Editing a minibinder against a Cocleimonas immunity protein

The starting design is a 75-residue minibinder that lays two helices across the strands and loops of its target, immunity protein 51 of a polymorphic toxin system from Cocleimonas. Every structure and outcome here is a computed estimate, and none has been measured.

Target sequence: MSNNFDPCVIEKSPINGNFTLWLSEQEGIVEWLEQKHQHSQGNIWHGIIRAFYETRELSLSDYYIEPEGDVFVAYTKTESIANSMATVILELLEKKSLMLEMADYAEKHGYF

Starting binder: DEERRRRLRAALERFAERSIIRMAELIIMLVRLEAEEHHHHHSRRRRRRRRRGIIQRFRVLKKRLARALAELAAQ

Modelled complex:
Amino acid sequence: MSNNFDPCVIEKSPINGNFTLWLSEQEGIVEWLEQKHQHSQGNIWHGIIRAFYETRELSLSDYYIEPEGDVFVAYTKTESIANSMATVILELLEKKSLMLEMADYAEKHGYF
Amino acid sequence: DEERRRRLRAALERFAERSIIRMAELIIMLVRLEAEEHHHHHSRRRRRRRRRGIIQRFRVLKKRLARALAELAAQ
Repeated sequence: MSNNFDPCVIEKSPINGNFTLWLSEQEGIVEWLEQKHQHSQGNIWHGIIRAFYETRELSLSDYYIEPEGDVFVAYTKTESIANSMATVILELLEKKSLMLEMADYAEKHGYF
Repeated sequence: DEERRRRLRAALERFAERSIIRMAELIIMLVRLEAEEHHHHHSRRRRRRRRRGIIQRFRVLKKRLARALAELAAQ
């Protein structure tokens, strides 16, 4: 339970010990948003996540976010920091109204 | 100016280095994923998504690295 964030993947780097949180291409609302905003899915997720964190006065300073095409990618120094964002992603995947609300916020603020 | 060029070159070099490390990580993750197929019962669908994602990330990083190296060569 605590270490299962499917479809998010969290892996420890075998090279430097840092963590990578990543999410492969998803179907559903995010596909529609990708087409609407003419952006890769990784960038759509970045904008939505920025909106989520900003509206809750949460900082993204502990994340290095660098989407890789349709894959969302965030690098972190600790597992707990990666787990926190994975939890946010899972909530957004579960709650369509929340995802759409964050997408509206992101569009209005030029995060796409 | 000379300082601006030095900063740009250093940034490109750091980016290329990070990209190489990320690509190495992805290769290791792919090897580990393939080994898991021999030892565990995993969802076929979940494994396909992870493999596809690893390959996709590798391709993007390869393109970014090639671009950075071309930029460095033009310096």

On the binder's first helix, R18, R22 and E25 hydrogen-bond to target Y64, Y75 and S13, respectively, while I21, I28 and M29 rest against target I15, P14 and E11. On its second helix, R46 and R49 form salt bridges with target D6, as do R50, R57 and R64 with target E11, E68 and E66. Binder R50, I54 and R57 gather around target W22. Each variant is compared with the reference, the best design so far, which is initially this one.

How does predicted binding shift, if at all, with R57V? It shifts sharply downward. Binder R57, on the second helix, lies against target W22, V71 and V73 and pairs its charge with target E68. Valine is short and neutral, so it probably can supply neither the reach nor the salt bridge. The variant has no reliable placement on the target and is dropped.

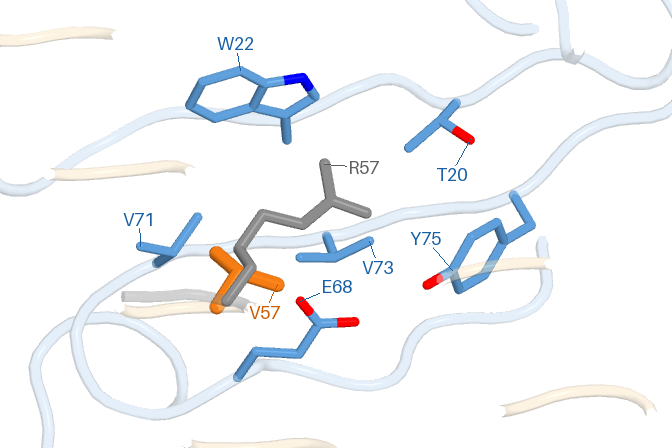
R57V is laid onto the reference pose near target W22, E68, V71 and V73, with the old side chain gray, the new one orange and target residues blue. Each close-up shows one of several predicted models, with close polar atoms joined by dashes; the text counts only contacts that most of the models share.

Is R52I expected to hold the target more firmly than the reference does? No, about as firmly. Neither arginine nor isoleucine keeps a lasting target contact at this second-helix position, which may be why the lost charge matters little. The reference keeps R52.

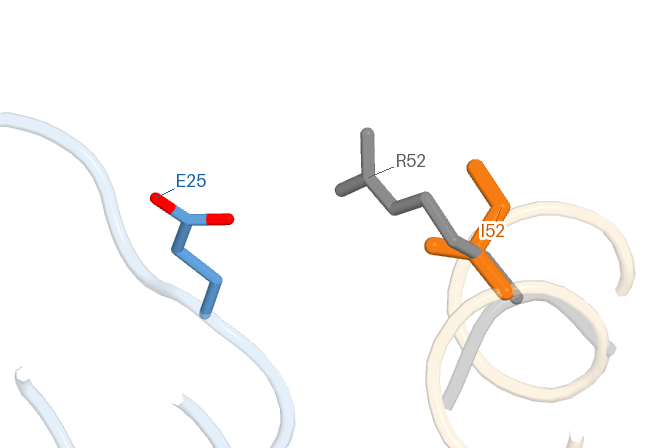
R52I is shown with target E25.

Is the R57Y variant a better predicted binder than the reference? No, it is a far poorer one, with no dependable bound arrangement. Tyrosine offers a broad surface but cannot replace the salt bridge to target E68. Together with the valine result, this suggests that the site needs arginine's charge, flexible reach or both. Binder R57 stays.

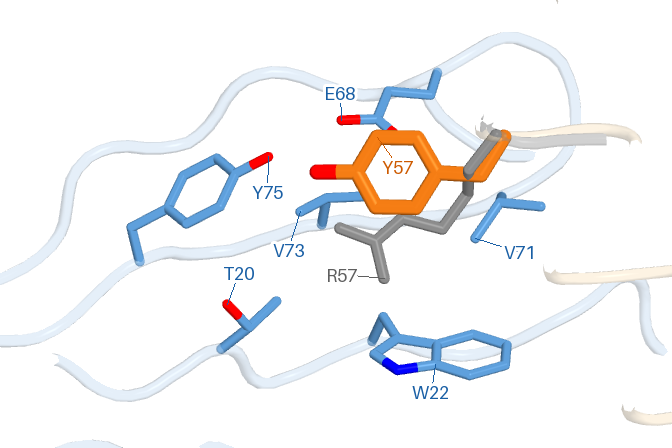
R57Y is laid onto the reference pose among target W22, E68, V71 and V73.

Is modelled binding tighter or looser after E25I? Much looser. Binder E25, on the first helix, hydrogen-bonds to target S13 and leans on target I15. Isoleucine might suit I15, but its side chain cannot accept a hydrogen bond from the serine, a plausible reason why the variant finds no convincing fit. The edit is discarded.

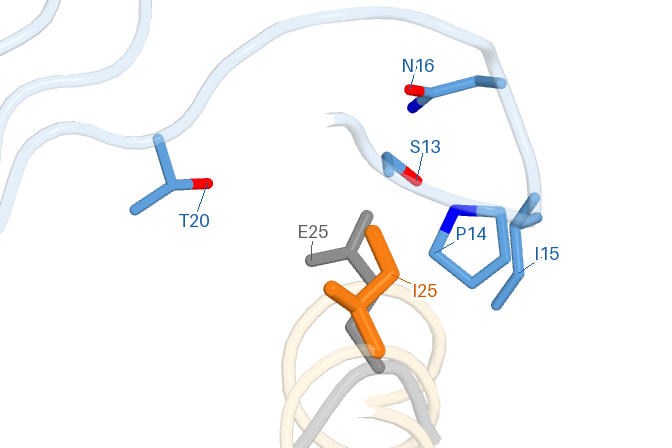
E25I is overlaid on the reference pose beside target S13, P14 and I15.

Which way does R22L move predicted binding? Steeply downward. Binder R22, on the first helix, both lies against target Y75 and hydrogen-bonds to it. Leucine keeps some hydrocarbon surface but lacks the length and polar tip that this contact seems to need. The variant cannot be placed with confidence, and R22 stays.

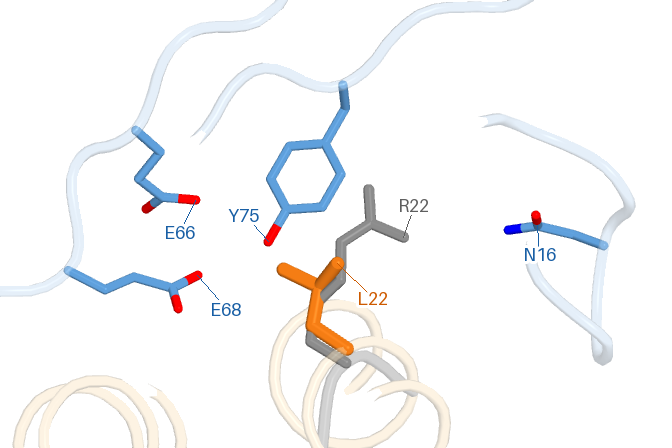
R22L is overlaid on the reference pose near target E66, E68 and Y75.

Does I21A+M29L give a firmer predicted hold on the target? No, the hold is about the same. On the binder's first helix, A21 only grazes target I15, where isoleucine sat snugly, while L29 keeps methionine's contact with target E11 and also reaches target P14. Binder E25 shifts its packing from target I15 to P14. Gains and losses may cancel, or both edits may be nearly neutral. Neither is kept.

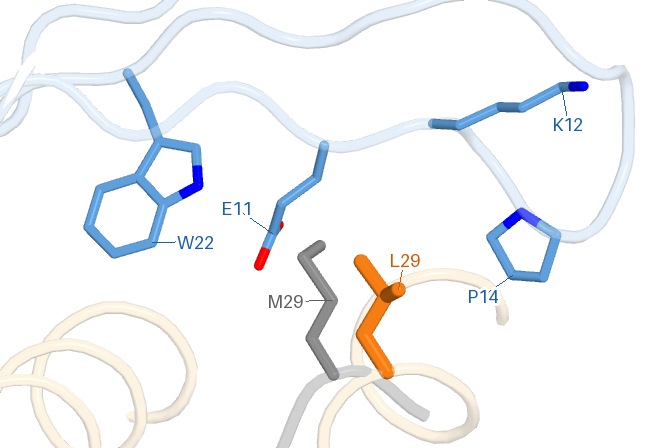
M29L is shown with target E11, K12, P14 and W22.

Does M29S make a better predicted binder than the reference? Yes, a far better one. Methionine merely rests against target E11, whereas serine hydrogen-bonds to it. A small hydroxyl-bearing side chain plausibly suits this acidic strand residue better than a bulky, greasy one. The gain comes even though binder R50 and R64 lose their salt bridges to target E11 and E66. The M29S variant becomes the reference.

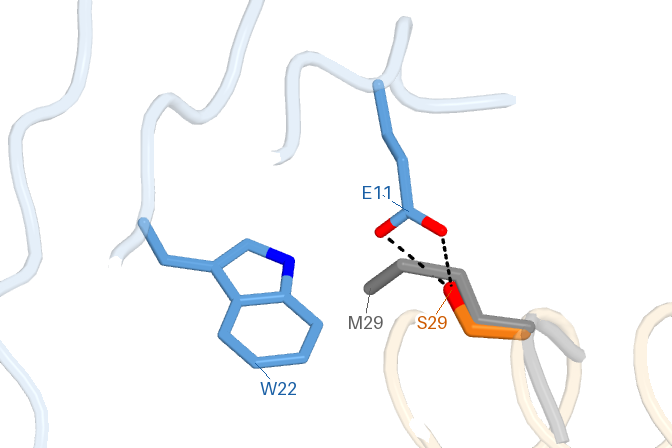
M29S is shown with target E11 and W22.

Should we expect tighter or looser binding after R50I+K63V? Tighter, by the prediction. On the second helix, I50 keeps arginine's contacts with target V9 and W22 and adds target M1, a hydrophobic group well matched to isoleucine. Binder R46 and R49 also gain contacts with target N3 and P7. Binder position 63 has no persistent partner before or after, so R50I is the likelier cause, though the pair does not isolate it. Both edits join the reference.

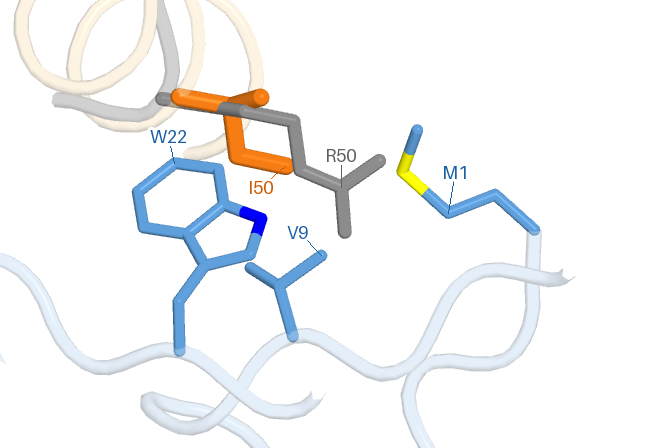
R50I is shown with target M1, V9 and W22.

How does predicted binding shift with H41R+R46Q? It hardly shifts. On the second helix, R41 hydrogen-bonds to the backbone of target M1, where histidine had no steady partner. Binder Q46 replaces arginine's salt bridge to target D6 with a hydrogen bond and packing, and no longer touches target N3. These changes may offset one another, and neither edit is carried forward.

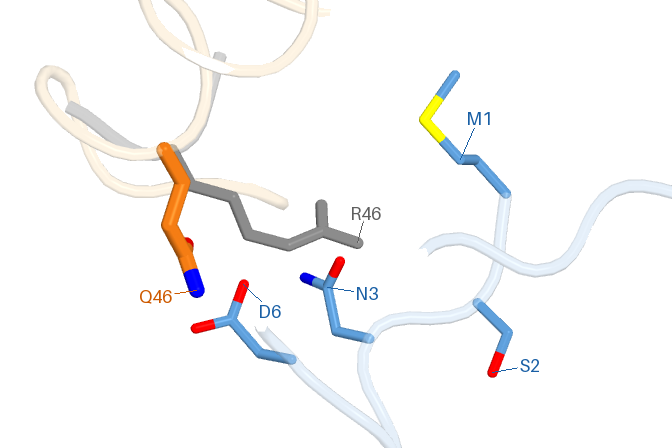
R46Q is shown with target M1, S2, N3 and D6.

Does A24K leave the target more firmly bound in the prediction? No, about as firmly. Alanine at this first-helix position only brushes target I15, and the longer lysine settles against it. The added contact brings no evident benefit, for reasons the contacts do not reveal. The reference keeps A24.

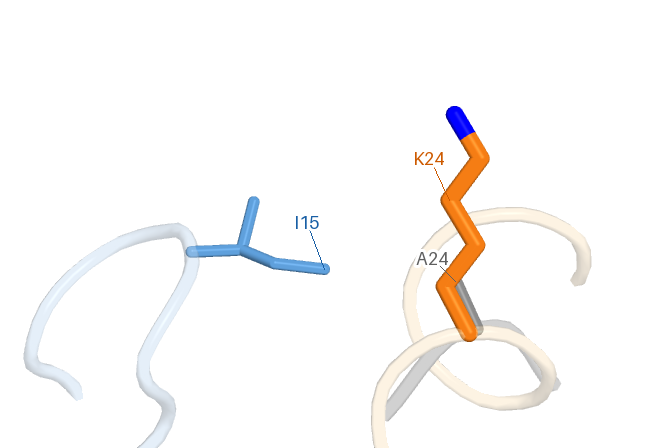
A24K is shown beside target I15.

Is the I54A variant expected to be a better binder than the reference? No, a poorer one. Binder I54, on the second helix, sits against target W22, which alanine scarcely reaches. Binder R46 also loses its contact with target N3. Thinner hydrophobic cover over the tryptophan probably explains the decline, and I54 stays.

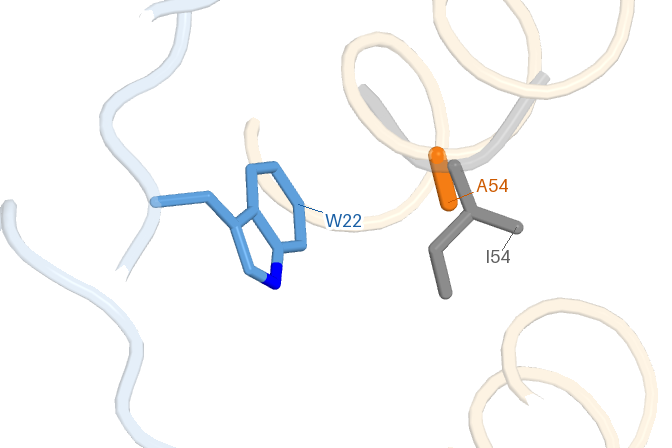
I54A is shown beside target W22.

Is computed binding tighter or looser after G53Q? Far looser. Binder G53, on the second helix, just skims target W22 and V71. Having no side chain may let the helix lie close here, leaving no room for glutamine. Crowding is only an inference, since the variant yields no trustworthy pose. The edit is dropped.

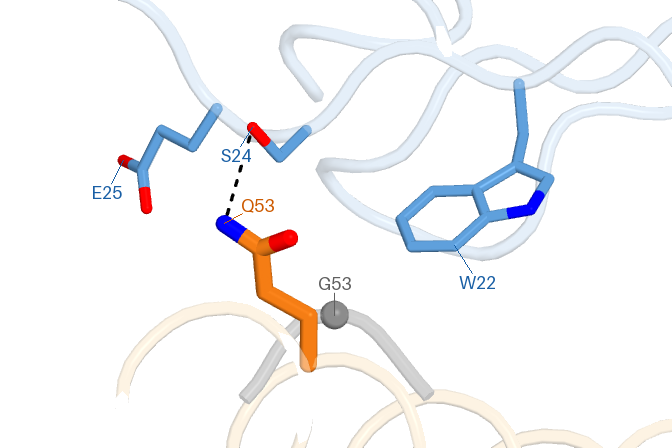
G53Q is laid onto the reference pose near target W22, S24 and E25.

Which way does S29K move predicted binding? Downward. Lysine trades serine's hydrogen bond to target E11 for packing and a salt bridge, and binder R46 loses touch with target N3. Opposite charges look attractive, but confining a long, flexible side chain here may cost more than the pairing returns. That reading also fits serine's advantage over methionine and the leucine-bearing variant. Binder S29 stays.

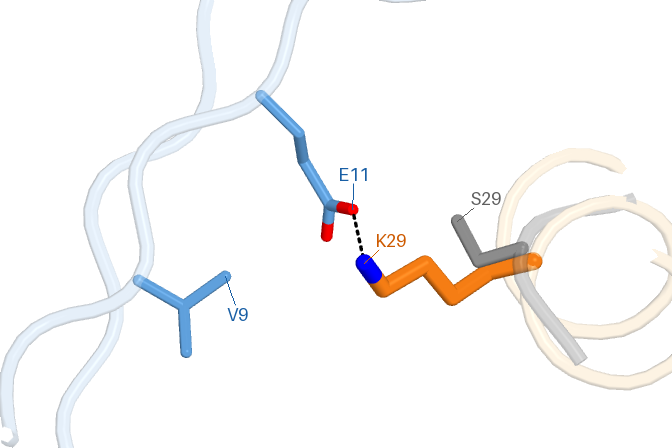
S29K is shown with target V9 and E11.

Is the target expected to be held more firmly with R64V? No, much less firmly. In the reference, binder R64 reaches from the second helix to hydrogen-bond with the backbone of target P67. Valine's side chain cannot do this and is also less suited to a helix. Either could explain why no well-defined complex emerges. The reference keeps R64.

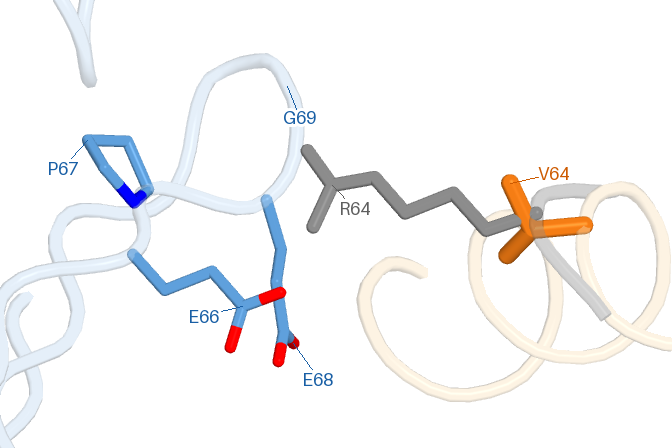
R64V is overlaid on the reference pose beside target E66, P67, E68 and G69.

Does V31A make a better predicted binder than the reference? No, they are on par. Neither valine nor alanine stays in touch with the target from this first-helix position, so trimming it presumably leaves the interface alone. The edit is not kept.

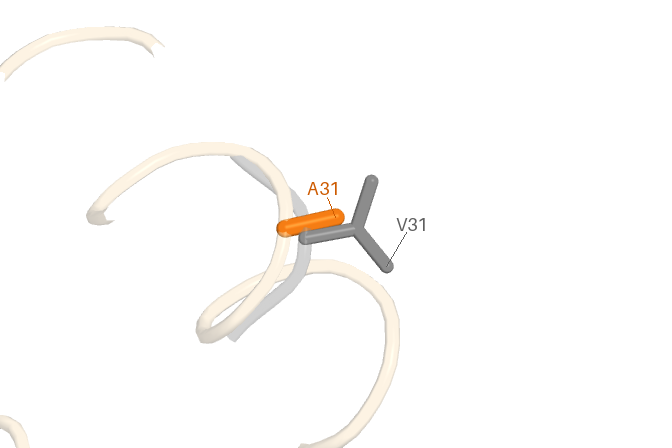
V31A is shown with no target residue close enough to draw.

Is predicted binding tighter or looser after E17G+I54Y? Neither, really. Binder position 17, on the first helix, has no lasting target contact either way. Binder Y54 preserves the packing against target W22, and also touches and hydrogen-bonds to target E11. Meanwhile, binder S29 and R57 lose their hydrogen bonds to target E11 and Y75. The exchange may be roughly even, though the two edits' effects cannot be separated. The reference is unchanged.

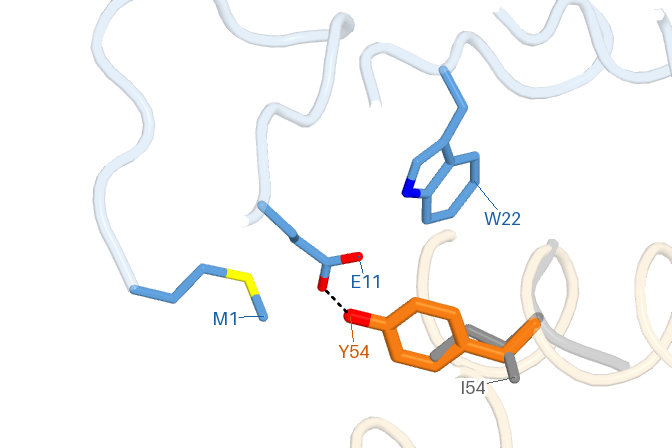
I54Y is shown with target M1, E11 and W22.

The best design overall is M29S+R50I+K63V. It has a confidently modelled interface and is predicted to bind far better than the starting design.

Final binder: DEERRRRLRAALERFAERSIIRMAELIISLVRLEAEEHHHHHSRRRRRRIRRGIIQRFRVLKVRLARALAELAAQ

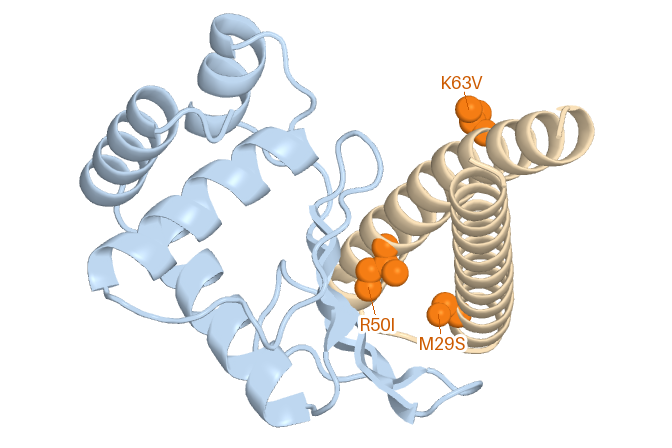
The whole final complex is shown with the target pale blue, the binder pale orange and the side chains changed by M29S+R50I+K63V as orange spheres.

The predictions favor a binder that covers target W22 and its hydrophobic neighbors and surrounds that patch with well-placed polar contacts. On the binder's second helix, this means a large side chain at 54, probably isoleucine at 50, and glycine at 53. It also means arginine at 57 to span target W22 and E68, and at 64 to reach the backbone of target P67. On the first helix, the predictions favor R22 for target Y75, E25 for target S13, and a small, polar serine at 29 for target E11.

They argue against hydrophobic replacements of the kinds tried at binder positions 22, 25, 57 and 64, against long side chains at 29 or 53, and against trimming 54 to alanine. Edits away from the interface at binder positions 31 and 52 change little, and an added contact or salt bridge does not by itself ensure tighter predicted binding.